# Mutations in a minibinder against a Variovorax DNA transformation protein

The target is a DNA transformation protein from Variovorax, or possibly one domain of it.

Target sequence: MSASSDFAEFVKEQLASIHGLQGKRLFSGVGLSAHGVQFAMIIDNVLYFVVNDATRPAYEAMGSQCFSYTTKLRHVEVKRYYAVPGEVIEDHQRLAMLARESLEIAALPRKSAKPKPRKTAKAAR

Starting binder: QEEEEEKKAFEKALEAAEEYLDGEKTYEELIRELYTILGISYDEVGDYLWLIEIIIDLAEEEREQQ

Structure prediction before any mutation:
């Protein structure tokens, strides 16, 4: 069982420079937003930020891994979200830089929120 | 007990997302079903888009990683 309320409080304190920061709890996780833009989440005492192909390598260079979840069928990776190392969280300036980067990416329109046609291979079968 | 109910809700959410990806429901129908499954009020739509997107991403990756 995680100490998620203490960790979430600490993360919010470390992000004090982010104007309009709100945390919204669902289940045992916390979604973080600024002015209605969801840019981060806390799951099992791990903070994740939004990345794209340009920013992901820096996270991997720090040894961070993407968010993953084990479904009924298999272990699945979600490469849009990467973990923020604890030493970065403790450094409010580095954390704020990454948070603003995450906000910029998260604020961009995302086609994955719309219906996608079925993959050709599934439809051909 | 509470963790088991969260898992059941999340797995129902993944099933709903799979049906959406199969074309069996619209995006709007999926969102309404997810709000019911996850216990989200409709006036909180913007607050949980991140979770909805993750659920759809998980279902999509699950079917693509087979």

All structures and effects described here are computed rather than measured, and come from comparing predicted interfaces.

## Glu11Asp + Leu14Ile

In the binder's first helix, Glu11 rests against target Lys72 and Leu14 against target Tyr69. The mutant shows better predicted binding than the starting design, and both mutations are kept.

Asp11 retains Lys72 and adds a hydrogen bond to Tyr69, which Ile14 still touches. Binder Lys7 also gains a hydrogen bond to the backbone of target Thr70. The shorter acid may suit this spot, though the two mutations cannot be judged separately.

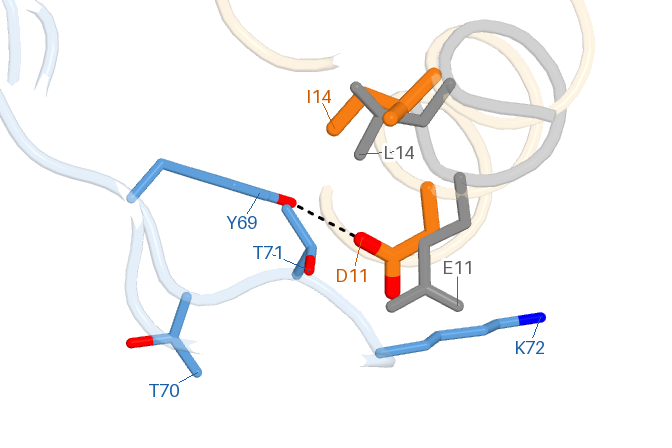
Glu11Asp + Leu14Ile beside target Tyr69, Thr70, Thr71 and Lys72, with old side chains gray, new ones orange and target residues blue. Only one of the repeated predictions is pictured each time, with dashes for its possible hydrogen bonds; the discussion ignores those that don't recur across predictions.

## Glu6Arg + Asp11His

Binder Glu6, also in the first helix, touches target Phe27 and hydrogen-bonds to Ser28, while Asp11 engages target Tyr69 and Lys72. Computed against the best design so far, the outcome is strongly negative for binding, and the pair is dropped.

The mutant cannot be placed reliably on the target, so its contacts are unknown. Losing acids near a lysine- and arginine-rich surface is one possible cause.

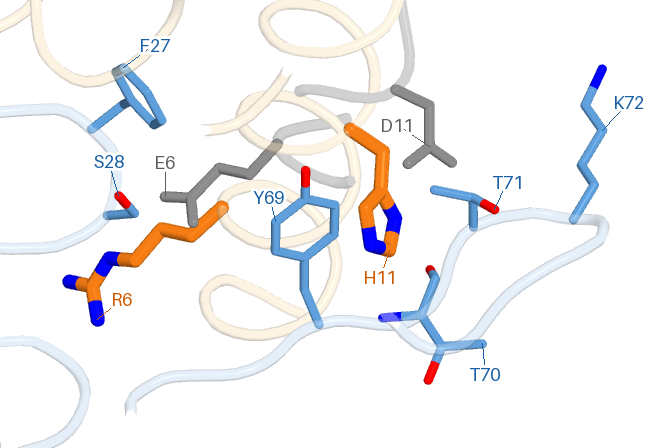
Glu6Arg + Asp11His with target Phe27, Ser28 and Tyr69 through Lys72.

## Tyr20Phe + Glu29Asp

Binder Tyr20 lies against target Pro115, and Glu29, in the second helix, forms a salt bridge with target Arg118. With these mutations in place, predicted binding is about the same, and neither is adopted.

Phe20 keeps the proline contact, whereas Asp29 loses the bridge. Neither the hydroxyl nor this bridge to the target's tail appears essential.

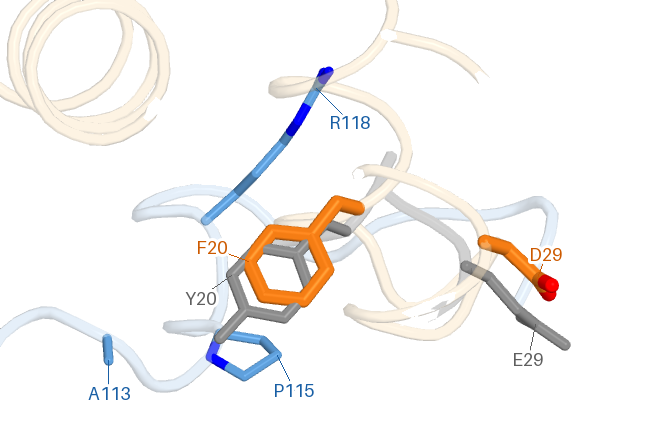
Tyr20Phe + Glu29Asp near target Ala113, Pro115 and Arg118.

## Tyr42Leu + Leu49Met + Leu51Met + Leu58Ile

Binder Tyr42, in a loop, and Leu49, in the third helix, make no lasting contact with the target. Further along that helix, Leu51 meets target Leu26, and Leu58 meets Phe67, Tyr69, Val76 and Val78. The mutant is predicted to outbind the best design so far, and replaces it.

Leu42 and Met49 stay off the interface, and Met51 keeps Leu26. Ile58 gives up Val78, while binder Ile54 gains contact with target Phe67. The hydrophobic face may fit better, but the contacts single out no mutation.

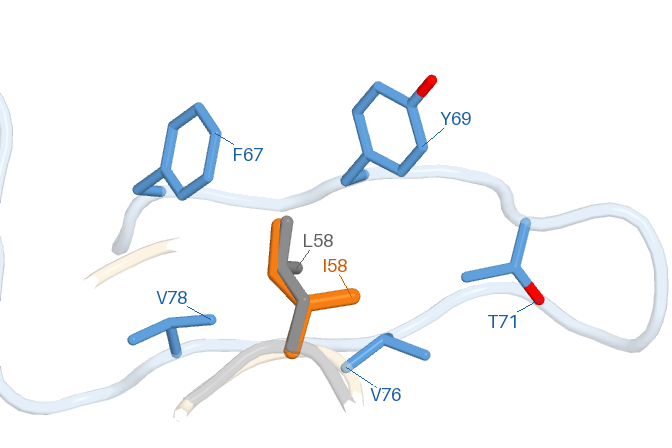
Leu58Ile among target Phe67, Tyr69, Thr71, Val76 and Val78.

## Lys7Trp + Asp22Lys

Binder Lys7 hydrogen-bonds to target Tyr69 and the Thr70 backbone, while Asp22, at the end of the first helix, only grazes target Lys116. The mutant shows poorer predicted binding and is set aside.

Trp7 touches Tyr69 but makes neither hydrogen bond, and Lys22 has no persistent partner. The lost bonds may matter, as may a positive charge near the target's basic tail.

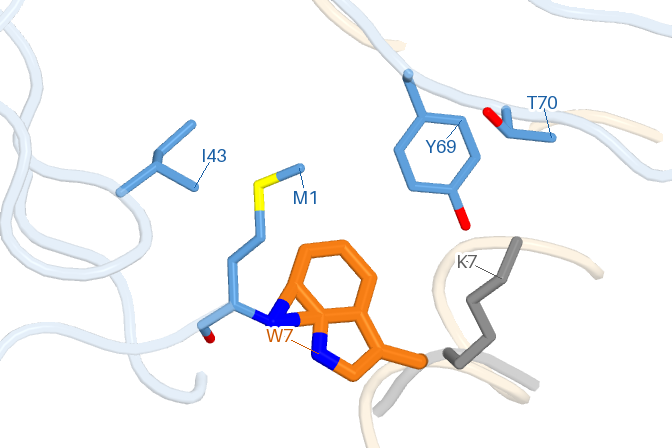
Lys7Trp with target Met1, Ile43, Tyr69 and Thr70.

## Ile14Arg + Tyr48Phe + Glu61Tyr

Binder Ile14 touches target Tyr69 and Thr71. In the third helix, Tyr48 covers target Lys24 and Leu26 and hydrogen-bonds to the Arg25 backbone, and Glu61 touches target Val76. The computed outcome is strongly negative for binding, so the set is discarded.

Arg14 keeps the same neighbours, Phe48 loses the hydrogen bond, and Tyr61 shifts to Val78. Binder salt bridges from Glu15 to target Lys72 and from Glu44 to target Lys24 also disappear. Added positive charge and bulk could both be unsettling the interface.

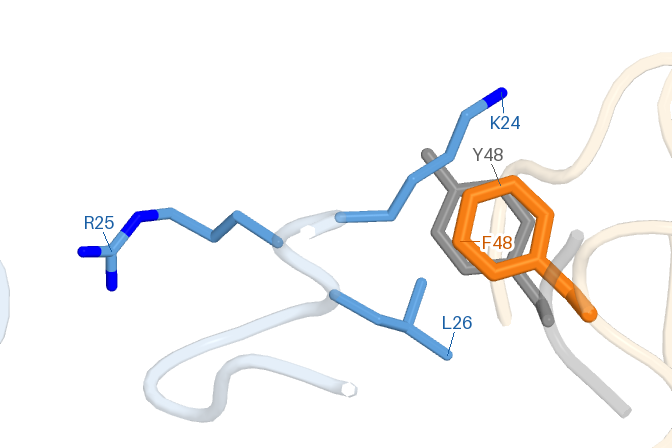
Tyr48Phe beside target Lys24, Arg25 and Leu26.

## Phe10Ile + Gly23Asp + Ile58Met

Binder Phe10 leans on target Tyr69, the loop residue Gly23 skims target Lys116 through Arg118, and Ile58 meets target Phe67, Tyr69 and Val76. With all three mutated, the binder is expected to bind about as well as before, and the best design so far stands.

Ile10 adds Phe27, Met58 loses Phe67, and Asp23 remains peripheral. Small gains and losses may cancel.

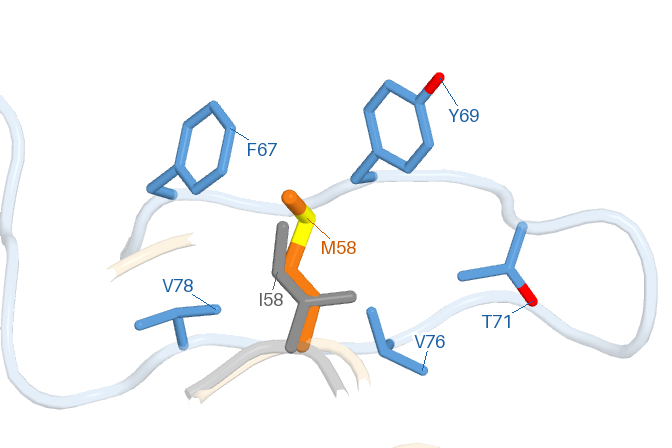
Ile58Met among target Phe67, Tyr69, Thr71, Val76 and Val78.

## Asp22Glu + Glu62Thr

Binder Asp22 brushes target Lys116. Glu62, late in the third helix, lies along target Thr71, Leu73, Arg74 and Val76, hydrogen-bonding to Thr71 and, through backbone, to Arg74. The mutant is predicted to underperform the best design so far and is not kept.

Glu22 gains a salt bridge to Lys116, but Thr62 only touches Arg74. Threonine is probably too short to span this loop, and the new bridge does not appear to compensate.

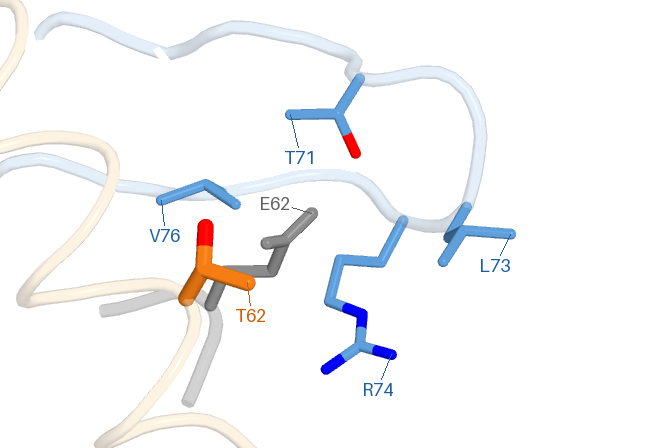
Glu62Thr with target Thr71, Leu73, Arg74 and Val76.

## Lys7Pro + Leu38Ile

Binder Lys7 hydrogen-bonds to target Tyr69 and Thr70, and Leu38, in the second helix, rests on target Phe27. The mutant shows weaker modelled binding and is dropped.

Ile38 keeps Phe27, but Pro7 scarcely reaches Tyr69. Like tryptophan, proline fails to reproduce the lysine's hydrogen bonds, and it may also distort the helix.

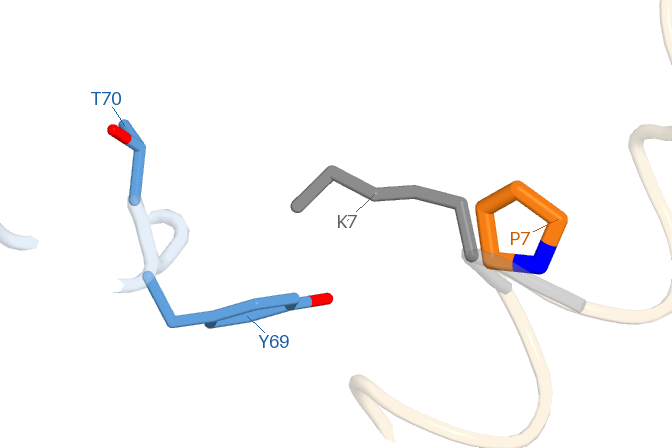
Lys7Pro beside target Tyr69 and Thr70.

## Phe10Met + Glu53Asp + Ile54Leu

Binder Phe10 touches target Tyr69. Midway along the third helix, Glu53 only grazes target Tyr81 and Arg110, while Ile54 sits against target Met41, Phe67 and Tyr81. The computed outcome is positive for binding, and all three mutations are carried forward.

Met10 spans Phe27 and Tyr69, Asp53 forms a salt bridge with Arg110, and Leu54 keeps its neighbours. These gains plausibly outweigh losses elsewhere, including the hydrogen bond from binder Asp11 to target Tyr69.

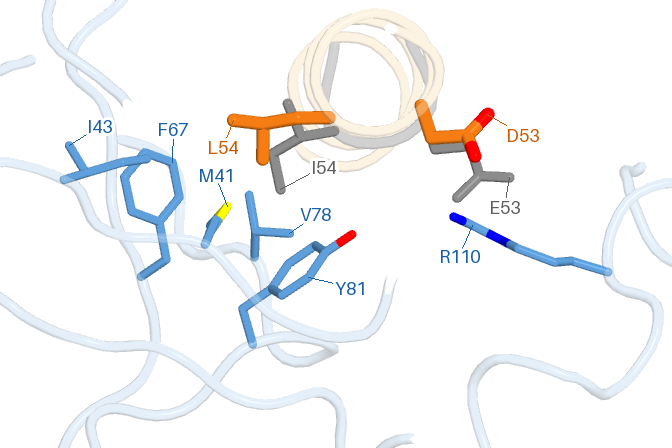
Ile54Leu + Glu53Asp with target Met41, Ile43, Phe67, Val78, Tyr81 and Arg110.

## Glu18Pro + Ile56Leu + Glu60Pro

Binder Glu18, in the first helix, has slight contact with target Leu73. Ile56 and Glu60, in the third, have no regular target partner. With these mutations in place, the binder is expected to bind far worse, and they are rejected.

No dependable bound arrangement emerges. Proline lacks the amide hydrogen needed within a helix, so the likely cause is damage to the helices that carry the interface.

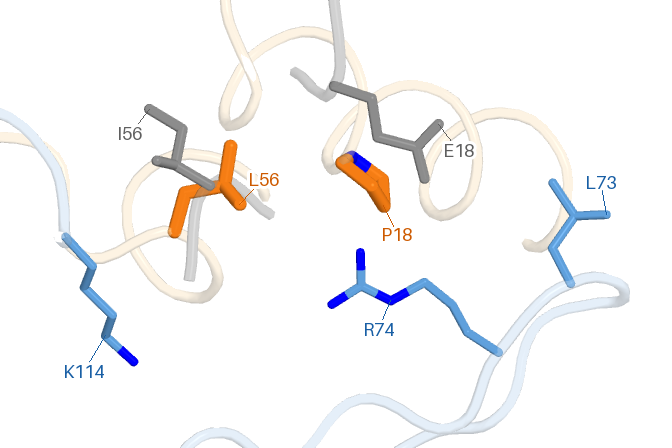
Glu18Pro + Ile56Leu with target Leu73, Arg74 and Lys114.

## Asp22Asn + Trp50Ser

Binder Asp22 skims target Pro117 through Lys119. Trp50, in the third helix, covers target Gly29, Val30, Gly31, Gln38 and Met41. The mutant is predicted to fall far short of the best design so far and is discarded.

Asn22 stays peripheral, and Ser50 retains only Gln38. Glycines leave room for a broad ring to lie against the target's backbone, and serine presumably leaves that space unfilled.

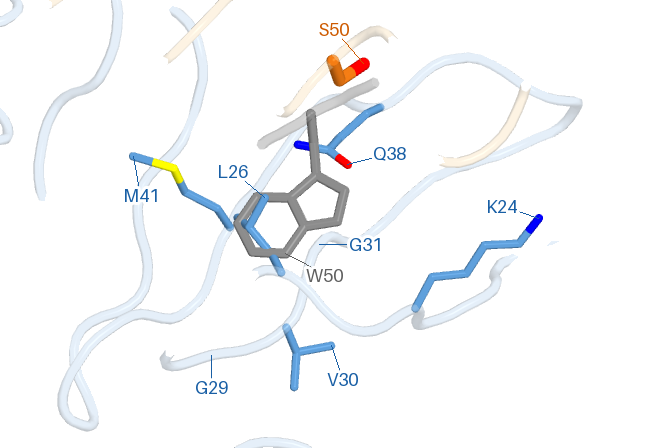
Trp50Ser with target Lys24, Leu26, Gly29, Val30, Gly31, Gln38 and Met41.

## Glu6Asn + Asp22Asn + Trp50Ser

The same pair is now joined by a mutation of binder Glu6, which touches target Phe27 and hydrogen-bonds to Ser28. The mutant shows poorer predicted binding than the best design so far, which stays in place.

Asn6 keeps both neighbours without the hydrogen bonds, and Ser50 again reaches only Gln38. The contacts do not explain why the decline is milder with Asn6. Losing tryptophan remains the likeliest cause, though it is never separated from Asp22Asn.

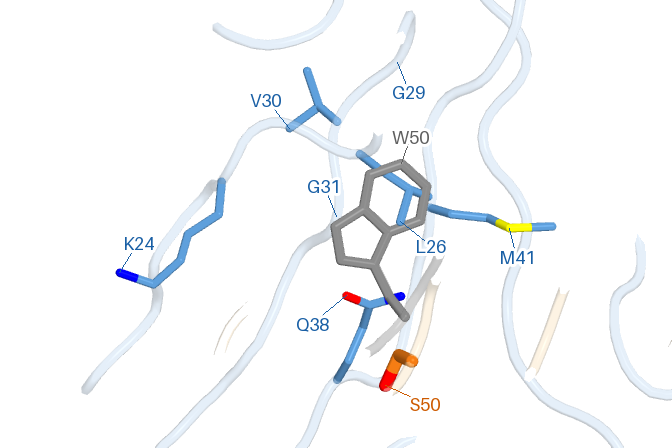
Trp50Ser in the triple mutant, with target Lys24, Leu26, Gly29 through Gly31, Gln38 and Met41.

## Leu54Phe + Gln65Tyr

Binder Leu54 sits against target Met41, Phe67 and Tyr81, and Gln65, at the end of the third helix, hydrogen-bonds to the backbone of target Glu77. The computed outcome is strongly negative for binding, and neither mutation is retained.

Phe54 additionally reaches Val78, while Tyr65 trades its hydrogen bond for contact with Arg74. Binder Asp53 loses its bridge to target Arg110, and Ile58 loses target Phe67, suggesting that the larger ring crowds its neighbours.

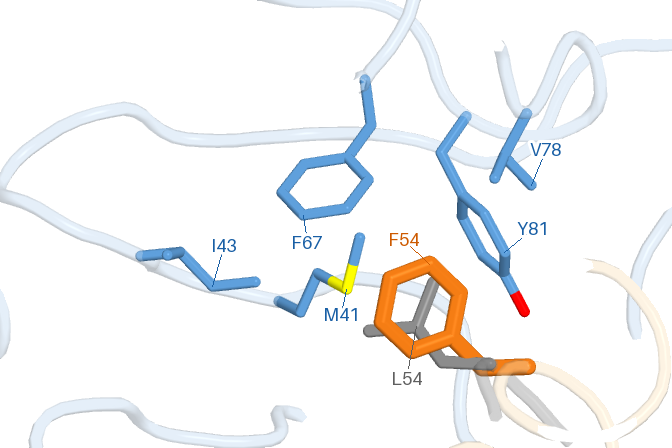
Leu54Phe among target Met41, Ile43, Phe67, Val78 and Tyr81.

## Ile40Val + Glu61Ala

Binder Ile40, in the loop before the third helix, just reaches target Leu26, and Glu61 lies against target Val76 and Val78. With both mutated, the binder is expected to bind better and becomes the best design so far.

Val40 settles against Leu26, and Ala61 keeps Val76. New hydrogen bonds join binder Trp50 to the backbone of target Lys24, and binder Asp57 to target Tyr81. Smaller side chains may allow closer seating, and alanine removes a charge from a nonpolar patch.

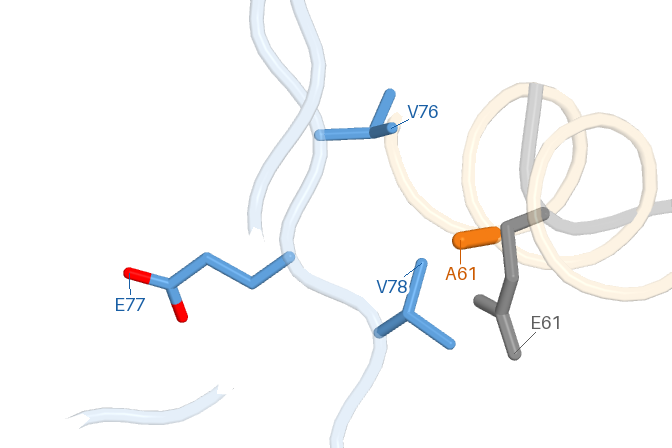
Glu61Ala beside target Val76, Glu77 and Val78.

## Glu6Pro + Glu29Thr + Ala61Val

Binder Glu6 touches target Phe27, Glu29 now has no stable target partner, and Ala61 meets target Val76. The mutant is predicted to underperform the best design so far and is set aside.

Each new residue has the same contacts as the old, but binder Asp57, Ile58 and Gln65 lose interactions with target Tyr81, Phe67 and Glu77, respectively. Valine may lift the third helix, or proline may disturb the first.

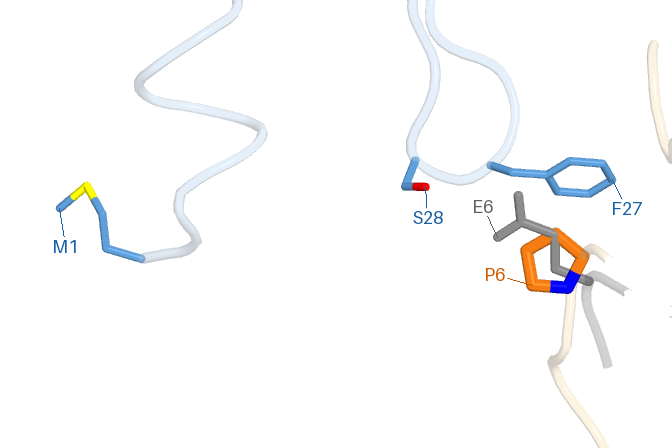
Glu6Pro with target Met1, Phe27 and Ser28.

## Ala9Met + Glu62Arg

Binder Ala9, in the first helix, touches target Phe27, and Glu62 spans target Thr71, Leu73, Arg74 and Val76. The mutant shows essentially unchanged predicted binding and is not adopted.

Met9 keeps Phe27, and Arg62 preserves the contacts and hydrogen bonds despite the nearby positive charge of target Arg74. Taken with the threonine mutant, this suggests that length matters more than charge at position 62.

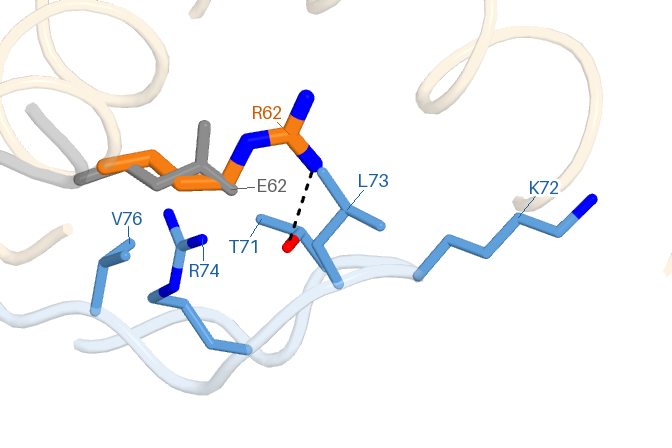
Glu62Arg with target Thr71 through Arg74 and Val76.

## Glu24Asp + Asp47Asn

Binder Glu24, in a loop, has no consistent target contact, while Asp47, early in the third helix, forms a salt bridge with target Lys24. The computed outcome is flat for binding, and the best design so far is retained.

Asp24 brushes Arg118, and Asn47 still touches Lys24 without the bridge. That charge pair therefore seems dispensable.

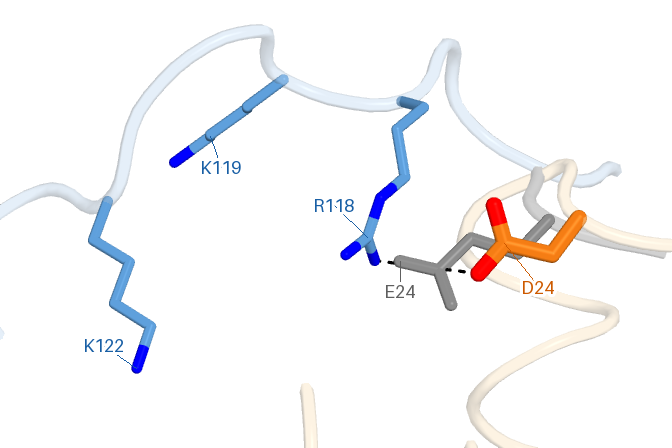
Glu24Asp near target Arg118, Lys119 and Lys122.

## What the target asks of a binder

The best design overall combines Phe10Met + Glu11Asp + Leu14Ile + Ile40Val + Tyr42Leu + Leu49Met + Leu51Met + Glu53Asp + Ile54Leu + Leu58Ile + Glu61Ala. It is predicted to bind far better than the starting design, with a confidently modelled interface.

Final binder: QEEEEEKKAMDKAIEAAEEYLDGEKTYEELIRELYTILGVSLDEVGDYMWMIDLIIDIAEAEREQQ

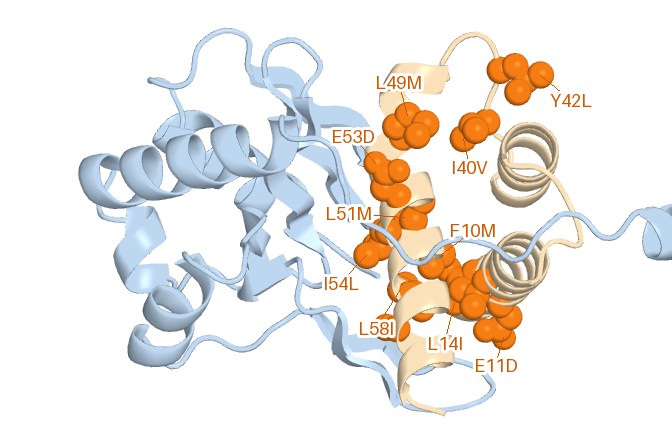
The final complex, with the target pale blue, the binder pale orange and side chains that differ from the start as orange spheres.

The predictions favor a hydrophobic third helix laid across the target's strands. That means a broad ring at binder position 50 over target Gly29 through Gly31, medium aliphatic side chains at 54 and 58 around target Phe67, and a small residue at 61 against target Val76. Nonpolar residues at binder 10, 14, 38, 40 and 51, together with Tyr48, cover target Leu26, Phe27 and Tyr69.

Around this core, they favor acids at binder 53 and 57 facing target Arg110, lysine at 7 for the target's Thr70 backbone, and a long polar side chain at 62 along the loop following target Thr71. Salt bridges to target Lys24 and the Lys116–Arg118 stretch seem to count for less.

The predictions discourage helical prolines, shrinking binder residues 50 or 62, aromatic bulk at 54 or 61, and added positive charge on the first helix. Because every mutant carries several mutations, each of these preferences remains an inference.